Mutating an antibody Fv against Arabidopsis DJ1C

The target, protein DJ-1 homolog C (DJ1C) from Arabidopsis thaliana: KKVLVPIGYGTEEIEAVVLVDVLRRAGADVTVASVEQKLEVEGSSGTRLLADVLISKCADQVYDLVALPGGMPGAVRLRDCEILEKIMKRQAEDKRLYGAISMAPAITLLPWGLLTRKRTTGHPAFFGKLPTFWAVKTNIQISGELTTSRGPGTSFQFALSLAEQLF

The starting antibody Fv: VH: EVQLVQSGAEVKKPGASVKVSCKASGYTFTSYYIHWVRQAPGQGLEWIGGINPSSGYTFYRRKFQGRVTMTADTSTSTVYMELSSLRSEDTAVYYCAREDYYDSGWDYWGQGTLVTVSS VL: DVQVTQSPSSLSASVGDRVTITCRSSQSLLYSSGKTYLSWYLHKPGKAPQLLIYEVSNRFSGVPDRFSGSGSGTDFTLTISSLQPEDFATYYCQQYYETPYTFGQGTKVEIK

Predicted structure:
């Protein structure tokens, strides 16, 4: 099972590392891709993360899961990456799994139009940006191919839910 | 001085495999991607794929997926490209080229390796 | 896949002439960083391709100033301001915005 975890400047380290570690332990082939112009990326709390590859090299690959960590400005850096947007829209069109935690649902997925008629949760500080009728306050929310979660404190649950859906 | 030095010409029969080497010198090997590009007689340049030598991550053009394998040996600063199930259409000059992570183009290329596939 | 198309396929010119080659991409090559991933290469028979221009307009080290690049978004131009005998070659544009990376079909420049 192939998984993409994109990261950028200001990505939330707990959310990213838990995703990668849990999914790799479950047997997934996880690619960490930087949306920046270099492989070394500083997270929101100053931790340096080393990606496997730049996102440009991922453009024509097919993933069983694409999972987005949050973080500020990390979620914005992901939102602004046109290559990642194309990958995610293709993921959704093909009804393959995708996920977003914390700030990513509201900051990254919403502008891409990927929350339309999907029950979603997200970071408490950004919950009000989610469509009122579709927003829910669960720790994990699965809506078809989309899984969302709230923040660093739910990272383990989020990663385990995705692993269960992959296998 | 940055150099990429490739292995010598090969003559192969259809169905065989070829392994071309690209030895890097004059720079930090693990700080650059290595790409492979070929040019068949009378044709333009065709990208085959590449590798990140530091992580071992490979990315191949779809038409070569399943027939190409790229590896890197950091102890010798050498990248290898192996192409299997050769056909006459694979006759070409094969080049390695480096790309930095800062997007300054593919600045240095190997001298090329002619691979001839004939029955 | 991103396609890049060059024009013309070949041309003949005299030493001293101004030569212009165009390259058109099927999508924008402008990345969120503000950089545009289009390069130009010179290729002579029996030699490795040589990088001329990267990021649309940046001349690679050692490339004579008669070579210049311009353009934006999807439309790009390589200009040789005064053609020299050593400039006969095939010229390629290449997008390196995203995989699969693609080259134009080439433009053969012949000197009369």

The site combines target loops around Gln37 and Asp52, a stretch from Ser56 to Asp60, and a helix bearing Glu82, Ile83 and Lys86. Numbering runs sequentially along each chain, not by an antibody scheme. Nothing here is measured in an assay; all structures and effects on binding are a model's predictions. Each mutant is compared with the parent sequence, the best design so far.

Q: What do heavy-chain Y102H and light-chain P100N do?

A: The mutant ranks about level with the parent sequence. In CDR-H3, histidine keeps tyrosine's contact with target Lys38 and adds a hydrogen bond to the Gln37 backbone. In CDR-L3, asparagine loses most of proline's contact with target Asp60. Gains and losses may cancel.

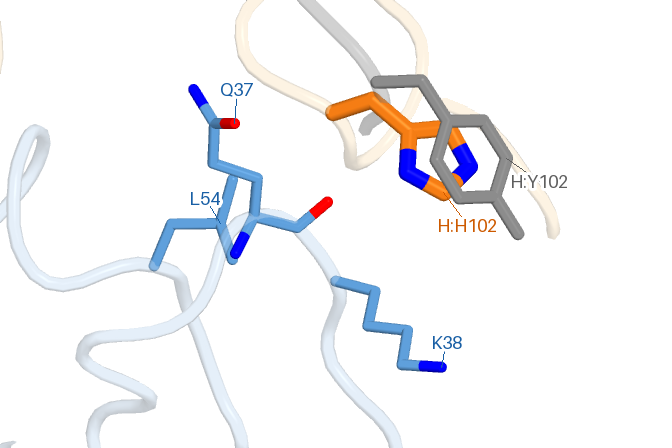
Heavy-chain Y102H, with the old side chain gray, the new one orange, and target Gln37, Lys38 and Leu54 blue. Dashes in these pictures mark polar contacts in a single prediction; the text counts only contacts that most of the models share.

Q: How about heavy-chain Y57W and D100P?

A: Predicted affinity rises, and this becomes the parent sequence. In CDR-H2, the larger tryptophan extends the packing to target Val30 and Asp52 and hydrogen-bonds to Thr31. Pro100 makes no lasting contact, but nearby heavy-chain Asp103 gains a hydrogen bond to target Ser56 and a salt bridge to Lys57. Proline may shape CDR-H3, though either mutation could account for the gain.

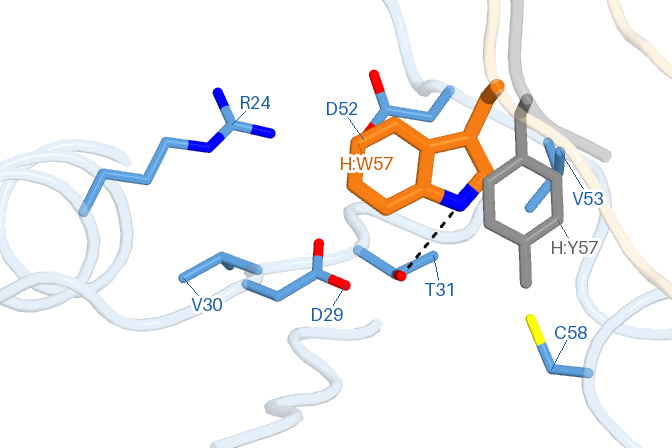
Heavy-chain Y57W beside target Val30, Thr31, Asp52 and Val53.

Q: What follows from heavy-chain W57R and Y102T?

A: Predicted affinity holds roughly steady, and neither is kept. Arginine trades the ring's contacts with target Thr31 and Val53 for a salt bridge to Asp29, perhaps offset by the nearby positive charge of target Arg24. Position 102 only grazes the target with either side chain.

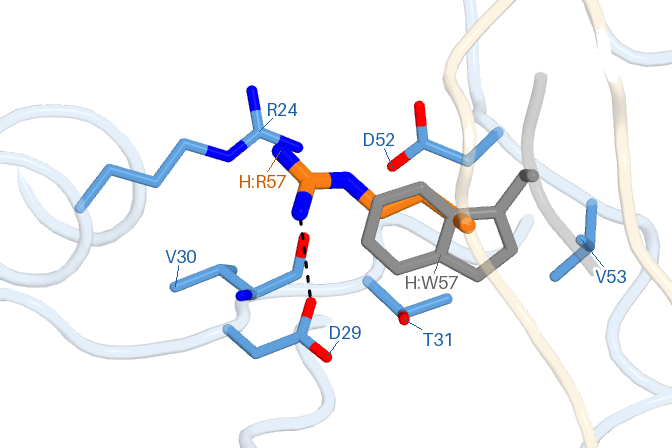
Heavy-chain W57R with target Arg24, Asp29, Val30 and Asp52.

Q: And heavy-chain W57Y with S104A?

A: The mutant ranks higher, and both carry forward. The restored tyrosine hydrogen-bonds to target Thr31 and lies against Asp52 and Val53, so tryptophan's extra bulk seems unnecessary. Position 104 in CDR-H3 has no stable contact before or after, although neighboring Asp103 now rests against target Gln37. The contacts leave the gain largely unexplained.

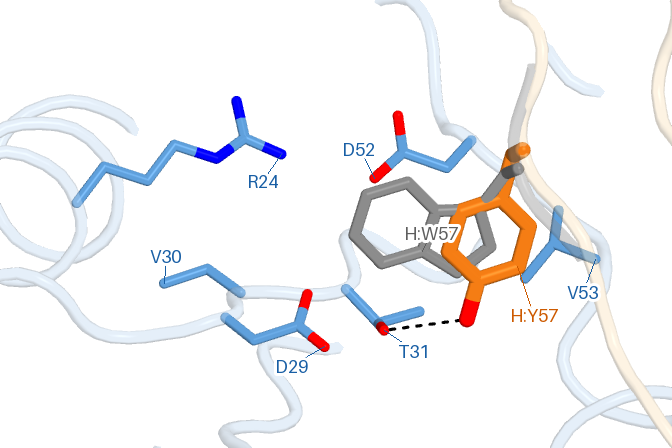
Heavy-chain W57Y beside target Thr31, Asp52 and Val53.

Q: What happens with heavy-chain A104S plus light-chain Q27K and L30Y?

A: The ranking is essentially unchanged, so the parent sequence stays. In CDR-L1, Lys27 replaces a faint contact with target Lys86 by a close approach of like charges, and Tyr30 just reaches target Glu82. Heavy-chain position 104 still makes no steady contact. Any repulsion is apparently small or compensated.

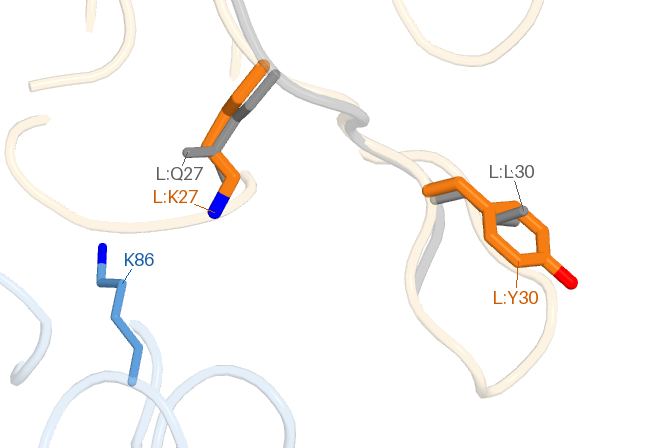
Light-chain Q27K and L30Y with target Lys86.

Q: How do heavy-chain Y57I and Y101D fare?

A: The modelled interface deteriorates. Isoleucine still meets target Asp52 and Val53 but has no hydroxyl for the hydrogen bond to Thr31. In CDR-H3, aspartate replaces an aromatic ring with a charge against hydrophobic target Leu39, and heavy-chain Asp103 loses its hydrogen bonds to target Gln37. Either mutation could be responsible; both are dropped.

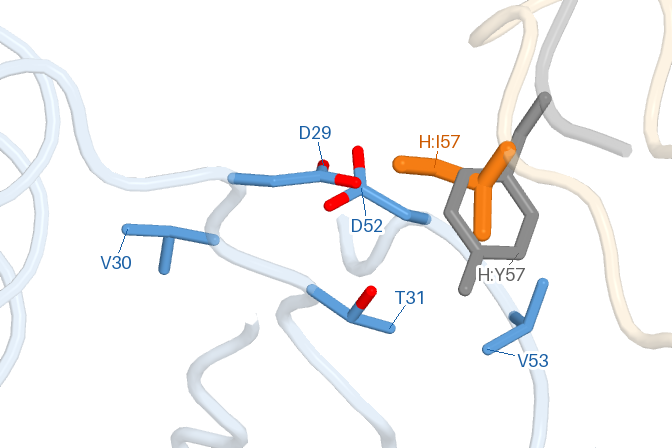
Heavy-chain Y57I beside target Thr31, Asp52 and Val53.

Q: What about light-chain Q27Y, S32R and Y101D?

A: Predicted affinity falls sharply, and the parent sequence stands. In CDR-L3, Tyr101 hydrogen-bonds to target Ser56 and Lys57, whereas the shorter aspartate holds neither. Arg32 gives up serine's bonds to target Glu82 for backbone bonds and a salt bridge to Glu36, but approaches positively charged Arg77. Tyr27 gains packing against target Lys86. Losing Tyr101 is a plausible main cost, though it is not isolated.

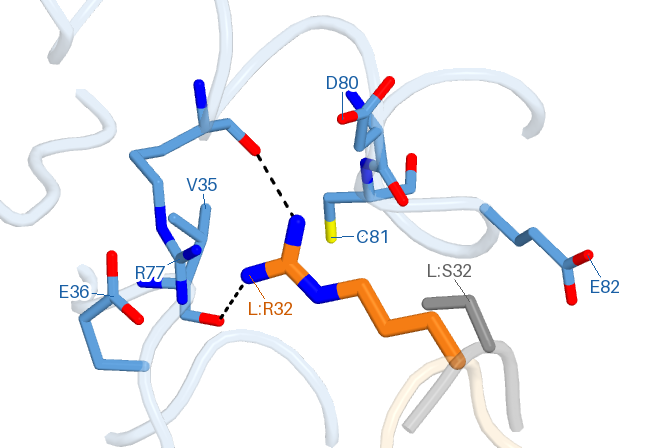
Light-chain S32R among target Glu36, Arg77, Asp80 and Glu82.

Q: What comes of heavy-chain A104S with light-chain T99I?

A: The pair is computed to be unfavorable and is discarded. In CDR-L3, threonine hydrogen-bonds to target Asp60 and the backbone of Ser56, Lys57 and Ala59. Isoleucine packs in the same area but retains only the backbone-to-backbone bond with Ser56. Since position 104 has no lasting contact, the missing hydroxyl is the likelier cause.

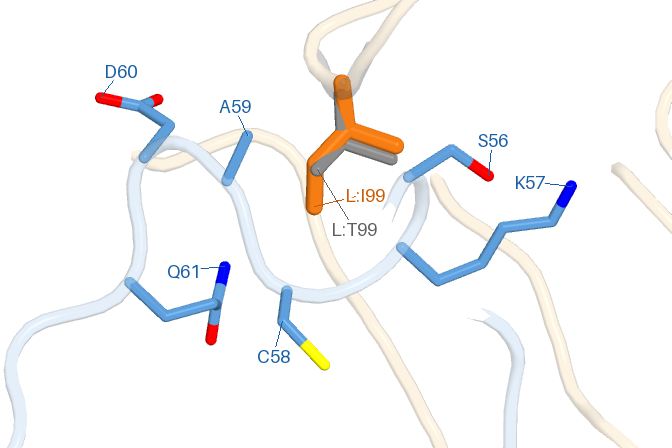
Light-chain T99I along target Ser56 to Gln61.

Q: And heavy-chain A104S with light-chain Q27E and Y31R?

A: The modelled interface improves, giving a new parent sequence. Glu27 forms a salt bridge with target Lys86, which glutamine hardly reaches. Arg31 gives up tyrosine's packing against target Glu82 and Ile83 and only brushes the surface, though its charge may suit Glu82. The salt bridge is the clearest new contact, but the mutations share the credit.

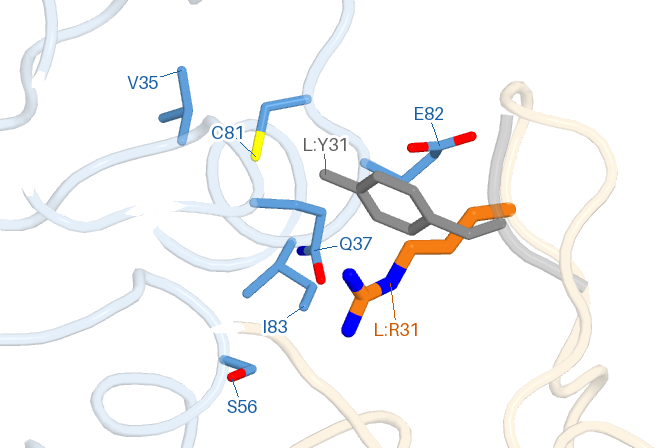
Light-chain Y31R near target Gln37, Ser56, Glu82 and Ile83.

Q: What do light-chain Y97I, E98V and T99M do together?

A: The mutant ranks far lower and is set aside. This hydrophobic run in CDR-L3 loses Tyr97's contact with target Ile83, Glu98's salt bridge to target Lys86 and all of Thr99's hydrogen bonds. Methionine still leans on target Lys57, apparently a poor substitute for that polar network.

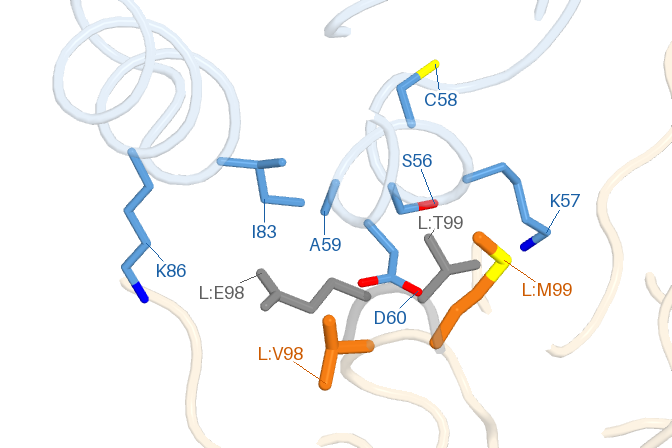
Light-chain T99M and E98V with target Lys57, Ala59, Asp60 and Lys86.

Q: How does heavy-chain R62Q fare with light-chain E27Q and R31Y?

A: Predicted affinity falls, so none is kept. The salt bridge from position 27 to target Lys86 becomes a hydrogen bond, while Tyr31 regains packing against target Cys81, Glu82 and Ile83. Framework position 62 only skims target Asp60 either way. The result suggests that the CDR-L1 charges are worth more than the ring's packing.

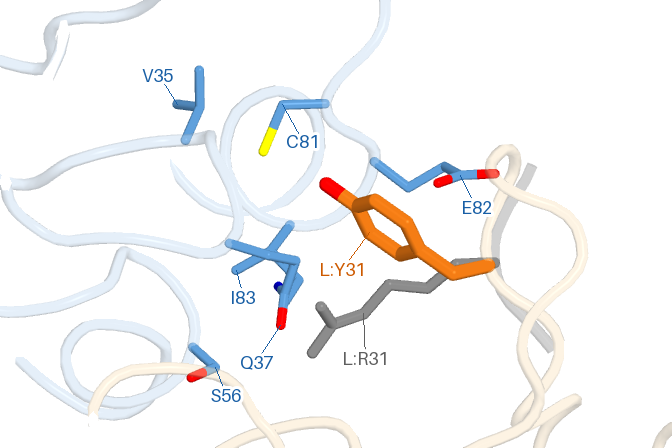
Light-chain R31Y beside target Cys81, Glu82 and Ile83.

Q: What if light-chain E27Q and R31Y come with light-chain T36N instead?

A: This is also computed to be unfavorable, leaving the parent sequence in place. Gln27 again offers target Lys86 only a hydrogen bond, and Tyr31 settles against target Ile83. Position 36 makes no stable contact as either residue, which points toward the two shared reversions without separating them.

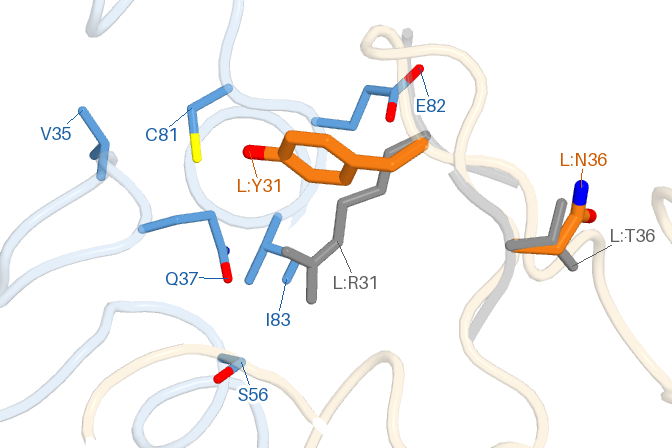
Light-chain R31Y and T36N with target Gln37, Glu82 and Ile83.

Q: What results from heavy-chain Y57L with light-chain E98W and Y101W?

A: The mutant ranks lower and is not retained. All three new side chains pack against the target, but each sacrifices polar contacts: Leu57 the hydrogen bond to target Thr31, Trp98 the salt bridge to target Lys86, and Trp101 the bonds to target Ser56 and Lys57. Packing alone seems not to replace them.

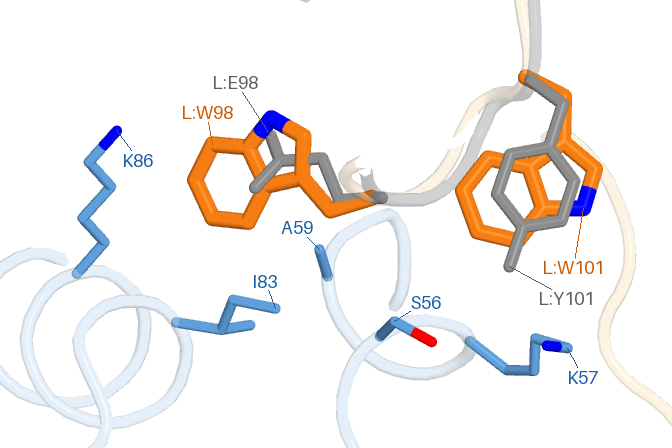
Light-chain E98W and Y101W with target Ser56, Lys57, Ile83 and Lys86.

Q: How about heavy-chain R62Q and W106F with light-chain E27Q?

A: Predicted affinity falls slightly, and the parent sequence stays. Position 27 loses its salt bridge to target Lys86, and CDR-L3 loses hydrogen bonds to target Ala59 and Ser56. Heavy-chain positions 62 and 106 have little or no contact either way. The milder decline with light-chain Arg31 retained hints that it contributes too.

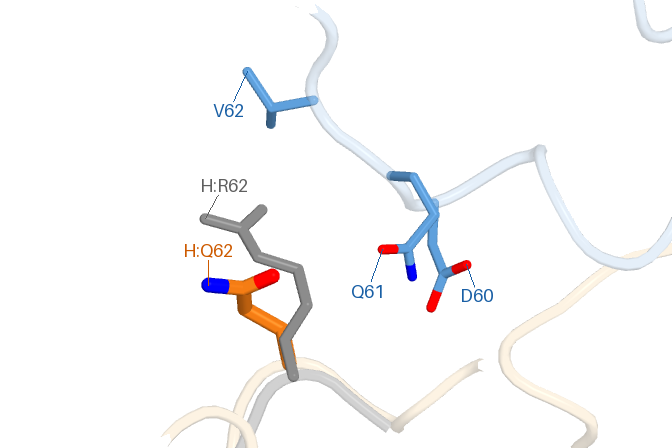
Heavy-chain R62Q near target Asp60, Gln61 and Val62.

The best design ranks far higher than the start and differs from it by heavy-chain D100P and light-chain Q27E and Y31R: VH: EVQLVQSGAEVKKPGASVKVSCKASGYTFTSYYIHWVRQAPGQGLEWIGGINPSSGYTFYRRKFQGRVTMTADTSTSTVYMELSSLRSEDTAVYYCAREPYYDSGWDYWGQGTLVTVSS VL: DVQVTQSPSSLSASVGDRVTITCRSSESLLRSSGKTYLSWYLHKPGKAPQLLIYEVSNRFSGVPDRFSGSGSGTDFTLTISSLQPEDFATYYCQQYYETPYTFGQGTKVEIK

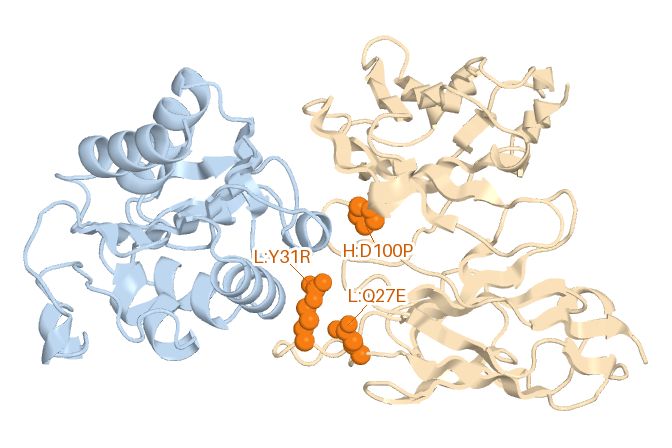
The final complex, with the target pale blue, the binder pale orange and the changed side chains as orange spheres.

The predictions favor a polar network around target Ser56 and Lys57: acidic heavy-chain Glu99 and Asp103, and hydroxyl-bearing light-chain Thr99 and Tyr101. They also favor acids at light-chain 27 and 98 facing target Lys86. Aromatic rings supply the packing, with heavy-chain Tyr33, Tyr57 and Phe59 around target Val53, heavy-chain Tyr101 on target Leu39, and light-chain Tyr97 on target Ile83. Heavy-chain Pro100 and light-chain Arg31 may help indirectly. Although mutations always come in groups here, the predictions argue against aliphatic side chains at heavy-chain 57, hydrophobic replacements at light-chain 98 and 99, and giving up tyrosine at position 101 of either chain.